# Redesigning a minibinder against a Phytophthora RxLR effector

The target is an RxLR effector protein from Phytophthora.

Target sequence: MEKSAADAFAKLKLNQGAYNALESPNLKTMSNYVDMVNKKYPDRQVSLLELLTKKYGEVLVAKVLVSVKKTGRWKEIPTKLQTQQLEGWMNNQKSVNDVFSILRITDERTFFPISRQVDTLDEYIKFFNAKNPQQKTDLSRALRDGFGGEEKFAILVSTAKDQPDTAMLAQNYQTTLSSDGLRKTTTQ

Starting binder sequence: SEEYREIIASLRRKIRRVERYLRFLKNANPSSPAARKRRSTAYDFGLATRSDLINRLKDAQRALRAQ

Co-folded model of the target and the binder:
Amino acid sequence: MEKSAADAFAKLKLNQGAYNALESPNLKTMSNYVDMVNKKYPDRQVSLLELLTKKYGEVLVAKVLVSVKKTGRWKEIPTKLQTQQLEGWMNNQKSVNDVFSILRITDERTFFPISRQVDTLDEYIKFFNAKNPQQKTDLSRALRDGFGGEEKFAILVSTAKDQPDTAMLAQNYQTTLSSDGLRKTTTQ
Amino acid sequence: SEEYREIIASLRRKIRRVERYLRFLKNANPSSPAARKRRSTAYDFGLATRSDLINRLKDAQRALRAQ
């Protein structure tokens, strides 16, 4: 069973790079094959997400899934796979900060405003908030906490604002005085 | 529009940097199975990063034309 799925994975050329695999129309073919195998042999379940994760690693799969979901030609299976990944983290009781760490977002440093790993974290926050409406958070708070607090995060944002490719998106993380009580202290 | 021209130039520089890193990884000769696996993983990550940067470059170019 697993050997048969591994053979199909290789024959469909899904083992030749994460980007190539997750953008490929062959991903649908593989998904259909996995569904067929799982219906025929329900006691020996195969997971396409697990096959991809074992081959490419969780972070790379997350990065490419969110990219293909935004810009890819064949979005059906990548969207399902991303949902499965988000559900997996939730079912394993991963906090938003845990997912920040899993995605290694600290390694992005001042590049974080255009990072696909940050885009993945944003998707998880939306998923988390829908399931935990009494404990909602947002991306700015999650990044602030993950980068080690308000002061450290402000330095990263300031640097990102000085870089042409991140400057526009870095504005999203500047504390706006109109969205919380900080305006009362006037920091202009 | 000057803002988008700077963004485009910065993205092009980052793409060239990633491409140099990809060439470095491709030419590397790691000596152990674990090191070869790490190189392969880094290469795939670099390809994904390059693709993301190219997509952002295309977005910036479209935004410039819309002005």

All structures and effects of sequence changes described here are computed predictions, not measurements.

## Trial 1

The starting binder, our first parent, changes from E to R at position 3, beside target M168, and N to Q at position 55, which hydrogen-bonds to target T71. The mutant is predicted to bind more avidly and becomes the parent. R3 still touches M168, while Q55 meets T71 without the hydrogen bond. Binder D44 gains contact with target G17 and A18, including a backbone hydrogen bond, which may offset salt bridges lost by binder D52 and R56.

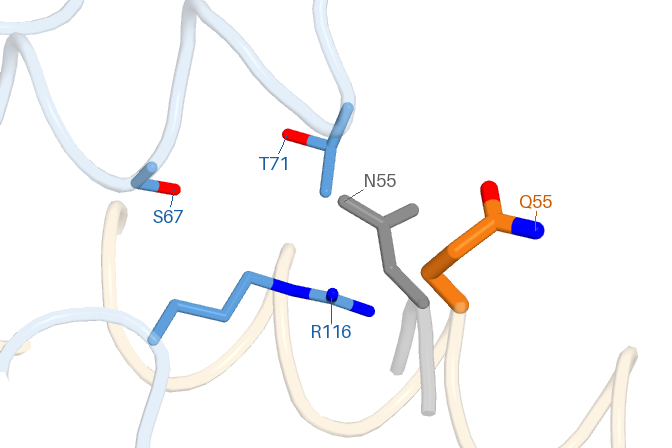
N to Q at position 55 near target S67, T71 and R116, with the old side chain gray, the new one orange and target residues blue. The close-ups each come from a single predicted structure, whose polar contacts are dashed; a bond that most other predictions lack is treated as absent in the text.

## Trial 2

The changes are R to H at position 3, against target M168, and D to E at position 44, which hydrogen-bonds to the backbone of target A18 and Y19. The complex is expected to form less readily, so the parent stays. H3 only grazes M168, and E44 keeps the A18 bond but loses the Y19 bond and touches target Y56. The longer carboxylate may fit this loop edge poorly, though either change could be responsible.

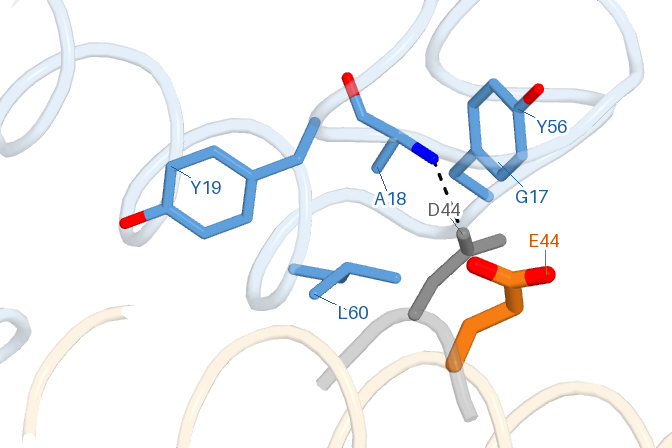
D to E at position 44, with target G17, A18, Y19, Y56 and L60.

## Trial 3

Next come E to R at position 6, which brushes target P164, and R to K at position 12, which has no consistent target contact. This pair is predicted to outperform the parent and is carried forward. The contacts are essentially unchanged and do not explain the gain.

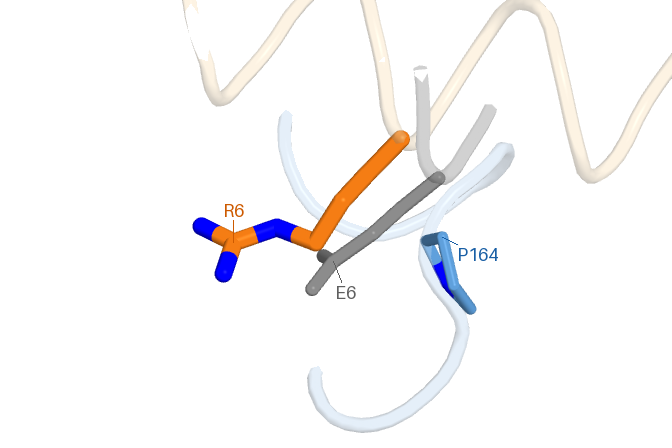
E to R at position 6, beside target P164.

## Trial 4

This trial makes R to N at position 3, D to G at position 52 and Q to Y at position 55. R3 touches target M168, D52 bonds to target S67 and R116, and Q55 rests on target T71. Predicted binding is far weaker, and the parent is kept. No reliable bound arrangement emerges. Glycine removes the carboxylate and tends to destabilize helices, making it a plausible but unisolated cause.

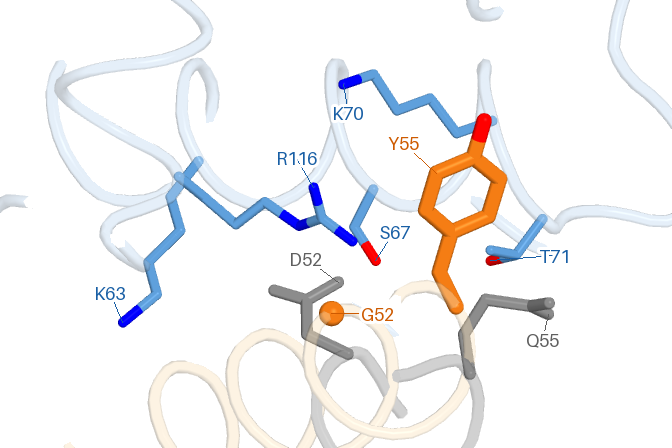
D to G at position 52 and Q to Y at position 55, with target K63, S67, K70, T71 and R116.

## Trial 5

The changes are R to M at position 3 and Q to E at position 55, which contact target M168 and T71 respectively. The model suggests that recognition is about the same, and the parent stays. Both contacts persist, and binder S10 gains one with target D165. Unless the effects cancel, these positions seem to depend more on side-chain reach than on charge.

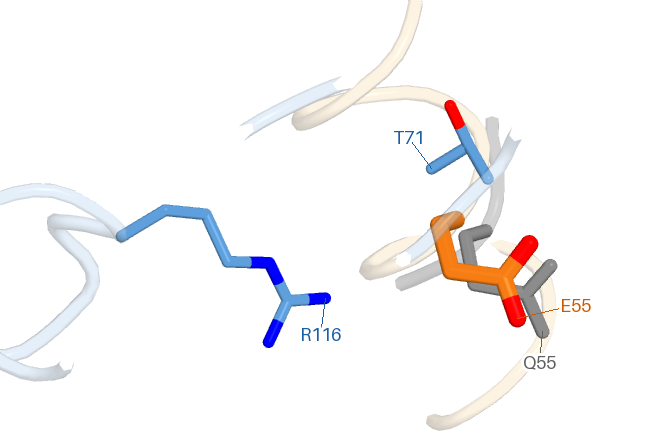
Q to E at position 55, near target T71 and R116.

## Trial 6

Here the binder takes D to I at position 44 and R to E at position 56. D44 bonds to the backbone of target A18 and Y19, and R56 to that of target I114, close to the like-charged R116. The mutant is predicted to bind far less avidly and is dropped. Its placement on the target is uncertain. Isoleucine's side chain cannot accept hydrogen bonds and glutamate's cannot donate them, so both backbone attachments are probably lost.

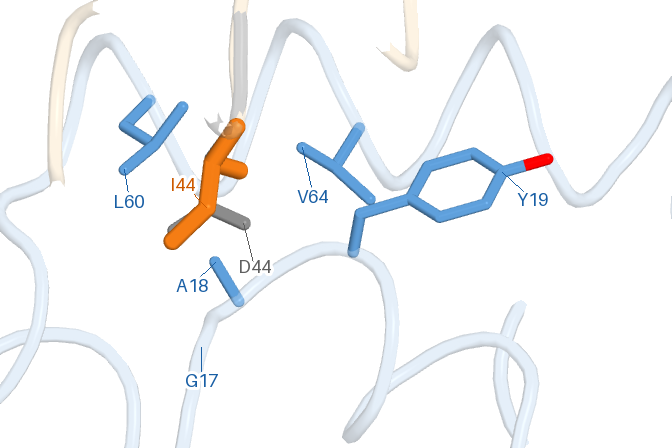
D to I at position 44, laid onto the parent's pose, with target G17, A18, Y19, L60 and V64.

## Trial 7

The changes are K to L at position 14, A to I at position 48 and D to P at position 52. K14 and D52 form salt bridges with target D165 and R116 respectively, while A48 nestles against target Y19, K63 and V64. The complex is expected to form much less readily, so the parent stays. The binder shifts, both salt bridges disappear, and I48 reaches R116. Lost charge pairing, crowding at position 48 and a proline within the second helix could all contribute.

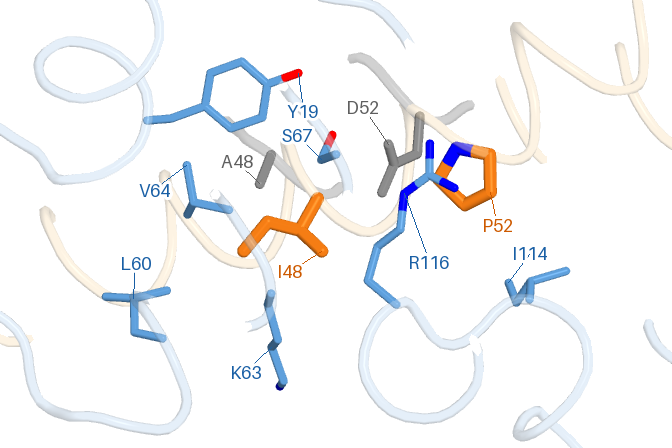
A to I at position 48 and D to P at position 52, with target Y19, K63, V64, S67, I114 and R116.

## Trial 8

This trial makes I to V at position 7, against target P164, and G to N at position 46, which makes no lasting target contact. The pair is predicted to outperform the parent and replaces it. V7 touches target D165 as well as P164, and binder D44 trades its hydrogen bond to target Y19 for packing. N46 stays clear of the target, but replacing glycine may steady the second helix.

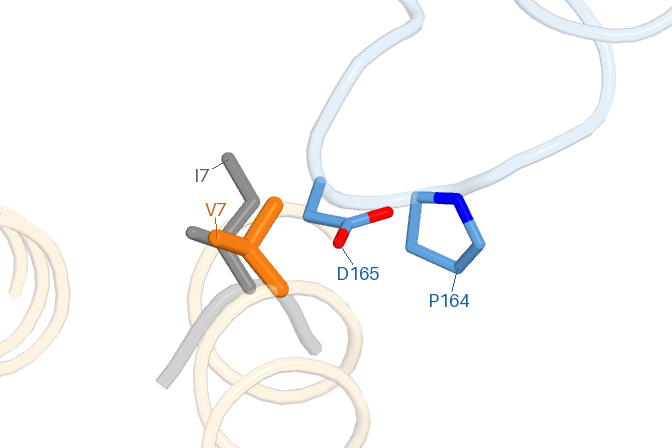
I to V at position 7, with target P164 and D165.

## Trial 9

The changes are V to I at position 7, S to A at position 51 and Q to H at position 55. V7 touches target P164 and D165, S51 hydrogen-bonds to target Y19 and T71, and Q55 lies against T71. Predicted binding is stronger, and this variant becomes the parent. I7 keeps the same partners, and A51 rests on Y19 without the hydroxyl's bonds. H55 contacts target K70 and T71 and hydrogen-bonds to R116. This wider reach may help, as may alanine's preference for helices.

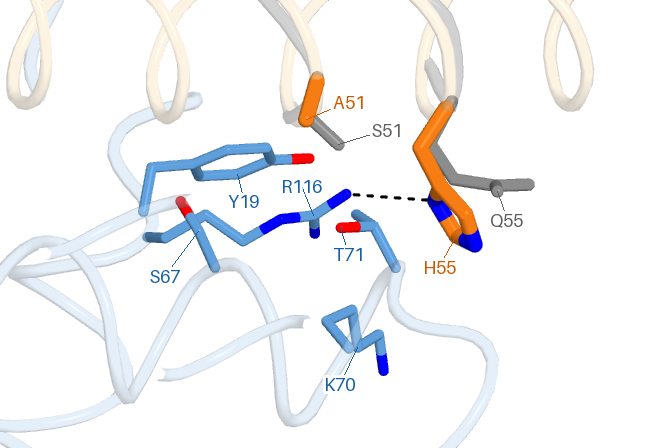
Q to H at position 55 and S to A at position 51, with target Y19, S67, K70, T71 and R116.

## Trial 10

Next are T to V at position 41, against target L60, and H to Y at position 55, which touches target K70 and T71 and bonds to R116. The model suggests that they hinder recognition, so the parent stays. Both new residues keep their packing partners, but the R116 bond disappears, as does the salt bridge from binder D52 to target K63. Tyrosine may be too large to preserve this polar network.

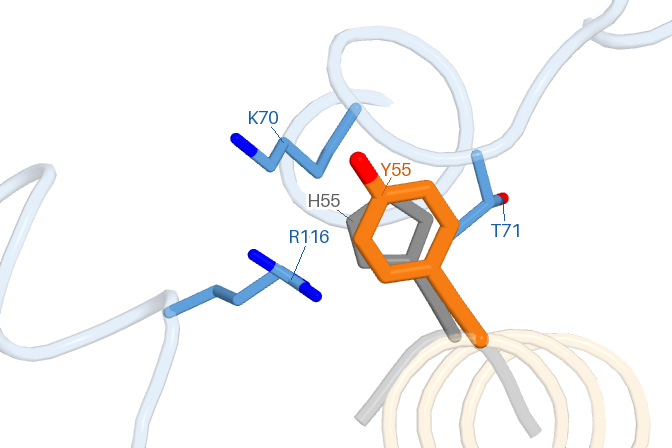
H to Y at position 55, with target K70, T71 and R116.

## Trial 11

The binder takes K to E at position 14, which pairs with target D165, and D to S at position 44, which bonds to the backbone of target A18. The mutant is predicted to bind far less avidly and is set aside. No dependable complex is obtained. E14 would likely repel D165, while serine may be too short to replace the aspartate.

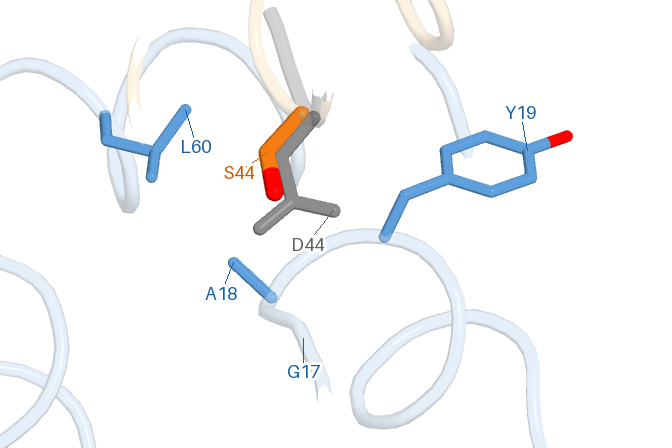
D to S at position 44, laid onto the parent's pose, with target G17, A18, Y19 and L60.

## Trial 12

The changes are F to L at position 45, against target L60 and K63, and L to F at position 47, against target Y19. The complex is expected to form much less readily, and the parent is kept. Both residues retain their partners, yet binder T41 leaves L60, and binder D44 loses its G17 contact and A18 hydrogen bond. Moving the aromatic bulk may unseat this end of the helix.

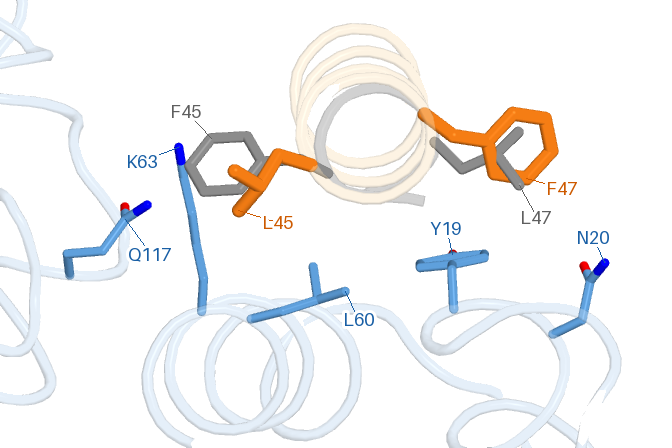
F to L at position 45 and L to F at position 47, with target Y19, N20, L60, K63 and Q117.

## Trial 13

This trial combines D to I at position 44, which bonds to target A18, with T to E at position 49, which hydrogen-bonds to target K63. The pair is predicted to fall far short of the parent, which stays. The binder cannot be placed reliably. Although E49 could in principle pair with K63, every variant lacking D44 has fared worse, implicating that loss without isolating it.

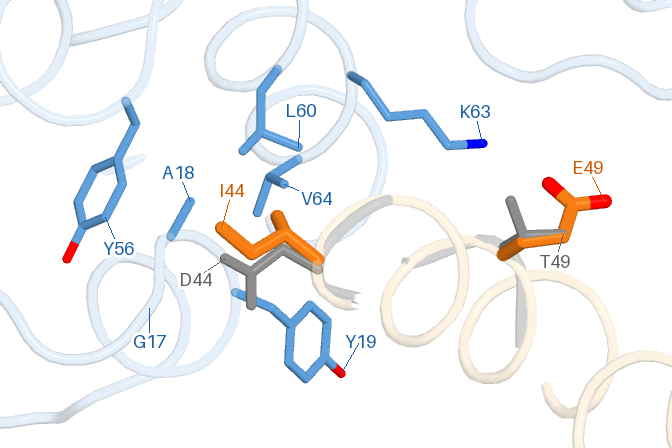
D to I at position 44 and T to E at position 49, laid onto the parent's pose, with target G17, A18, Y19, L60 and K63.

## Trial 14

The changes are R to F at position 6, against target P164, and K to R at position 37, which skims target K55. Predicted binding is weaker, so the parent stays. F6 still touches P164, while R37 makes no consistent contact. Binder L11 leaves target D165, and binder D52 loses its bonds to target K63 and S67. The local contacts do not explain these more distant losses.

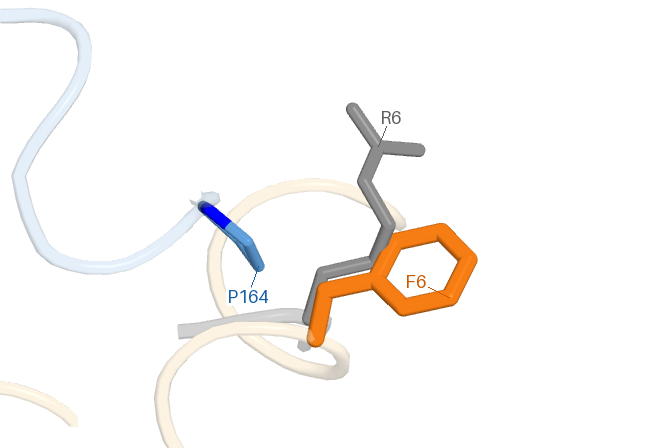
R to F at position 6, beside target P164.

## Trial 15

The changes are D to V at position 52, which bonds to target K63, S67 and R116, and R to Y at position 56, which bonds to the backbone of target I114. The model suggests that they greatly hinder recognition, and the parent is kept. V52 touches R116 and Y56 touches I114, but all those polar bonds are gone. Packing alone apparently cannot replace them.

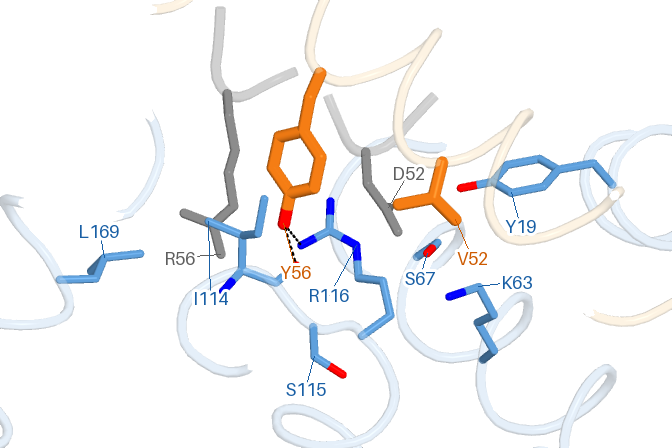
D to V at position 52 and R to Y at position 56, with target K63, S67, I114 and R116.

## What the target wants

The best design comes from trial 9 and is predicted to bind far better than the start. It carries the new residues R3, R6, K12, N46, A51 and H55.

Final binder sequence: SERYRRIIASLKRKIRRVERYLRFLKNANPSSPAARKRRSTAYDFNLATRADLIHRLKDAQRALRAQ

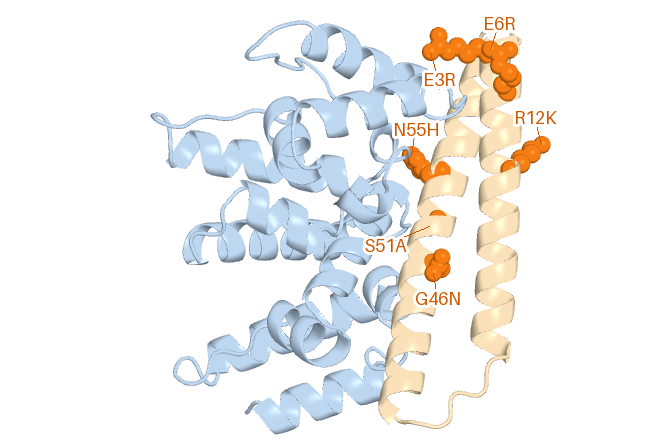
The final complex, with the target pale blue, the binder pale orange and side chains that differ from the start as orange spheres.

Because changes came in groups, individual preferences remain inferences. On the binder's second helix, the predictions favor a short carboxylate at position 44 for the target's A18 backbone, and another at 52 among target K63, S67 and R116. They favor histidine at 55, reaching target R116, and arginine at 56, donating a hydrogen bond to the I114 backbone. Between these polar anchors, aromatic F45, aliphatic L47 and small A48 and A51 cover target Y19, L60, K63 and V64.

On the first helix, the predictions favor a positive residue at 14 opposite target D165, an aliphatic one at 7 against target P164, and a long one at 3 against target M168. They argue against removing the polar anchors, putting like charge opposite D165, exchanging the shapes at 45 and 47, or placing glycine or proline at 52.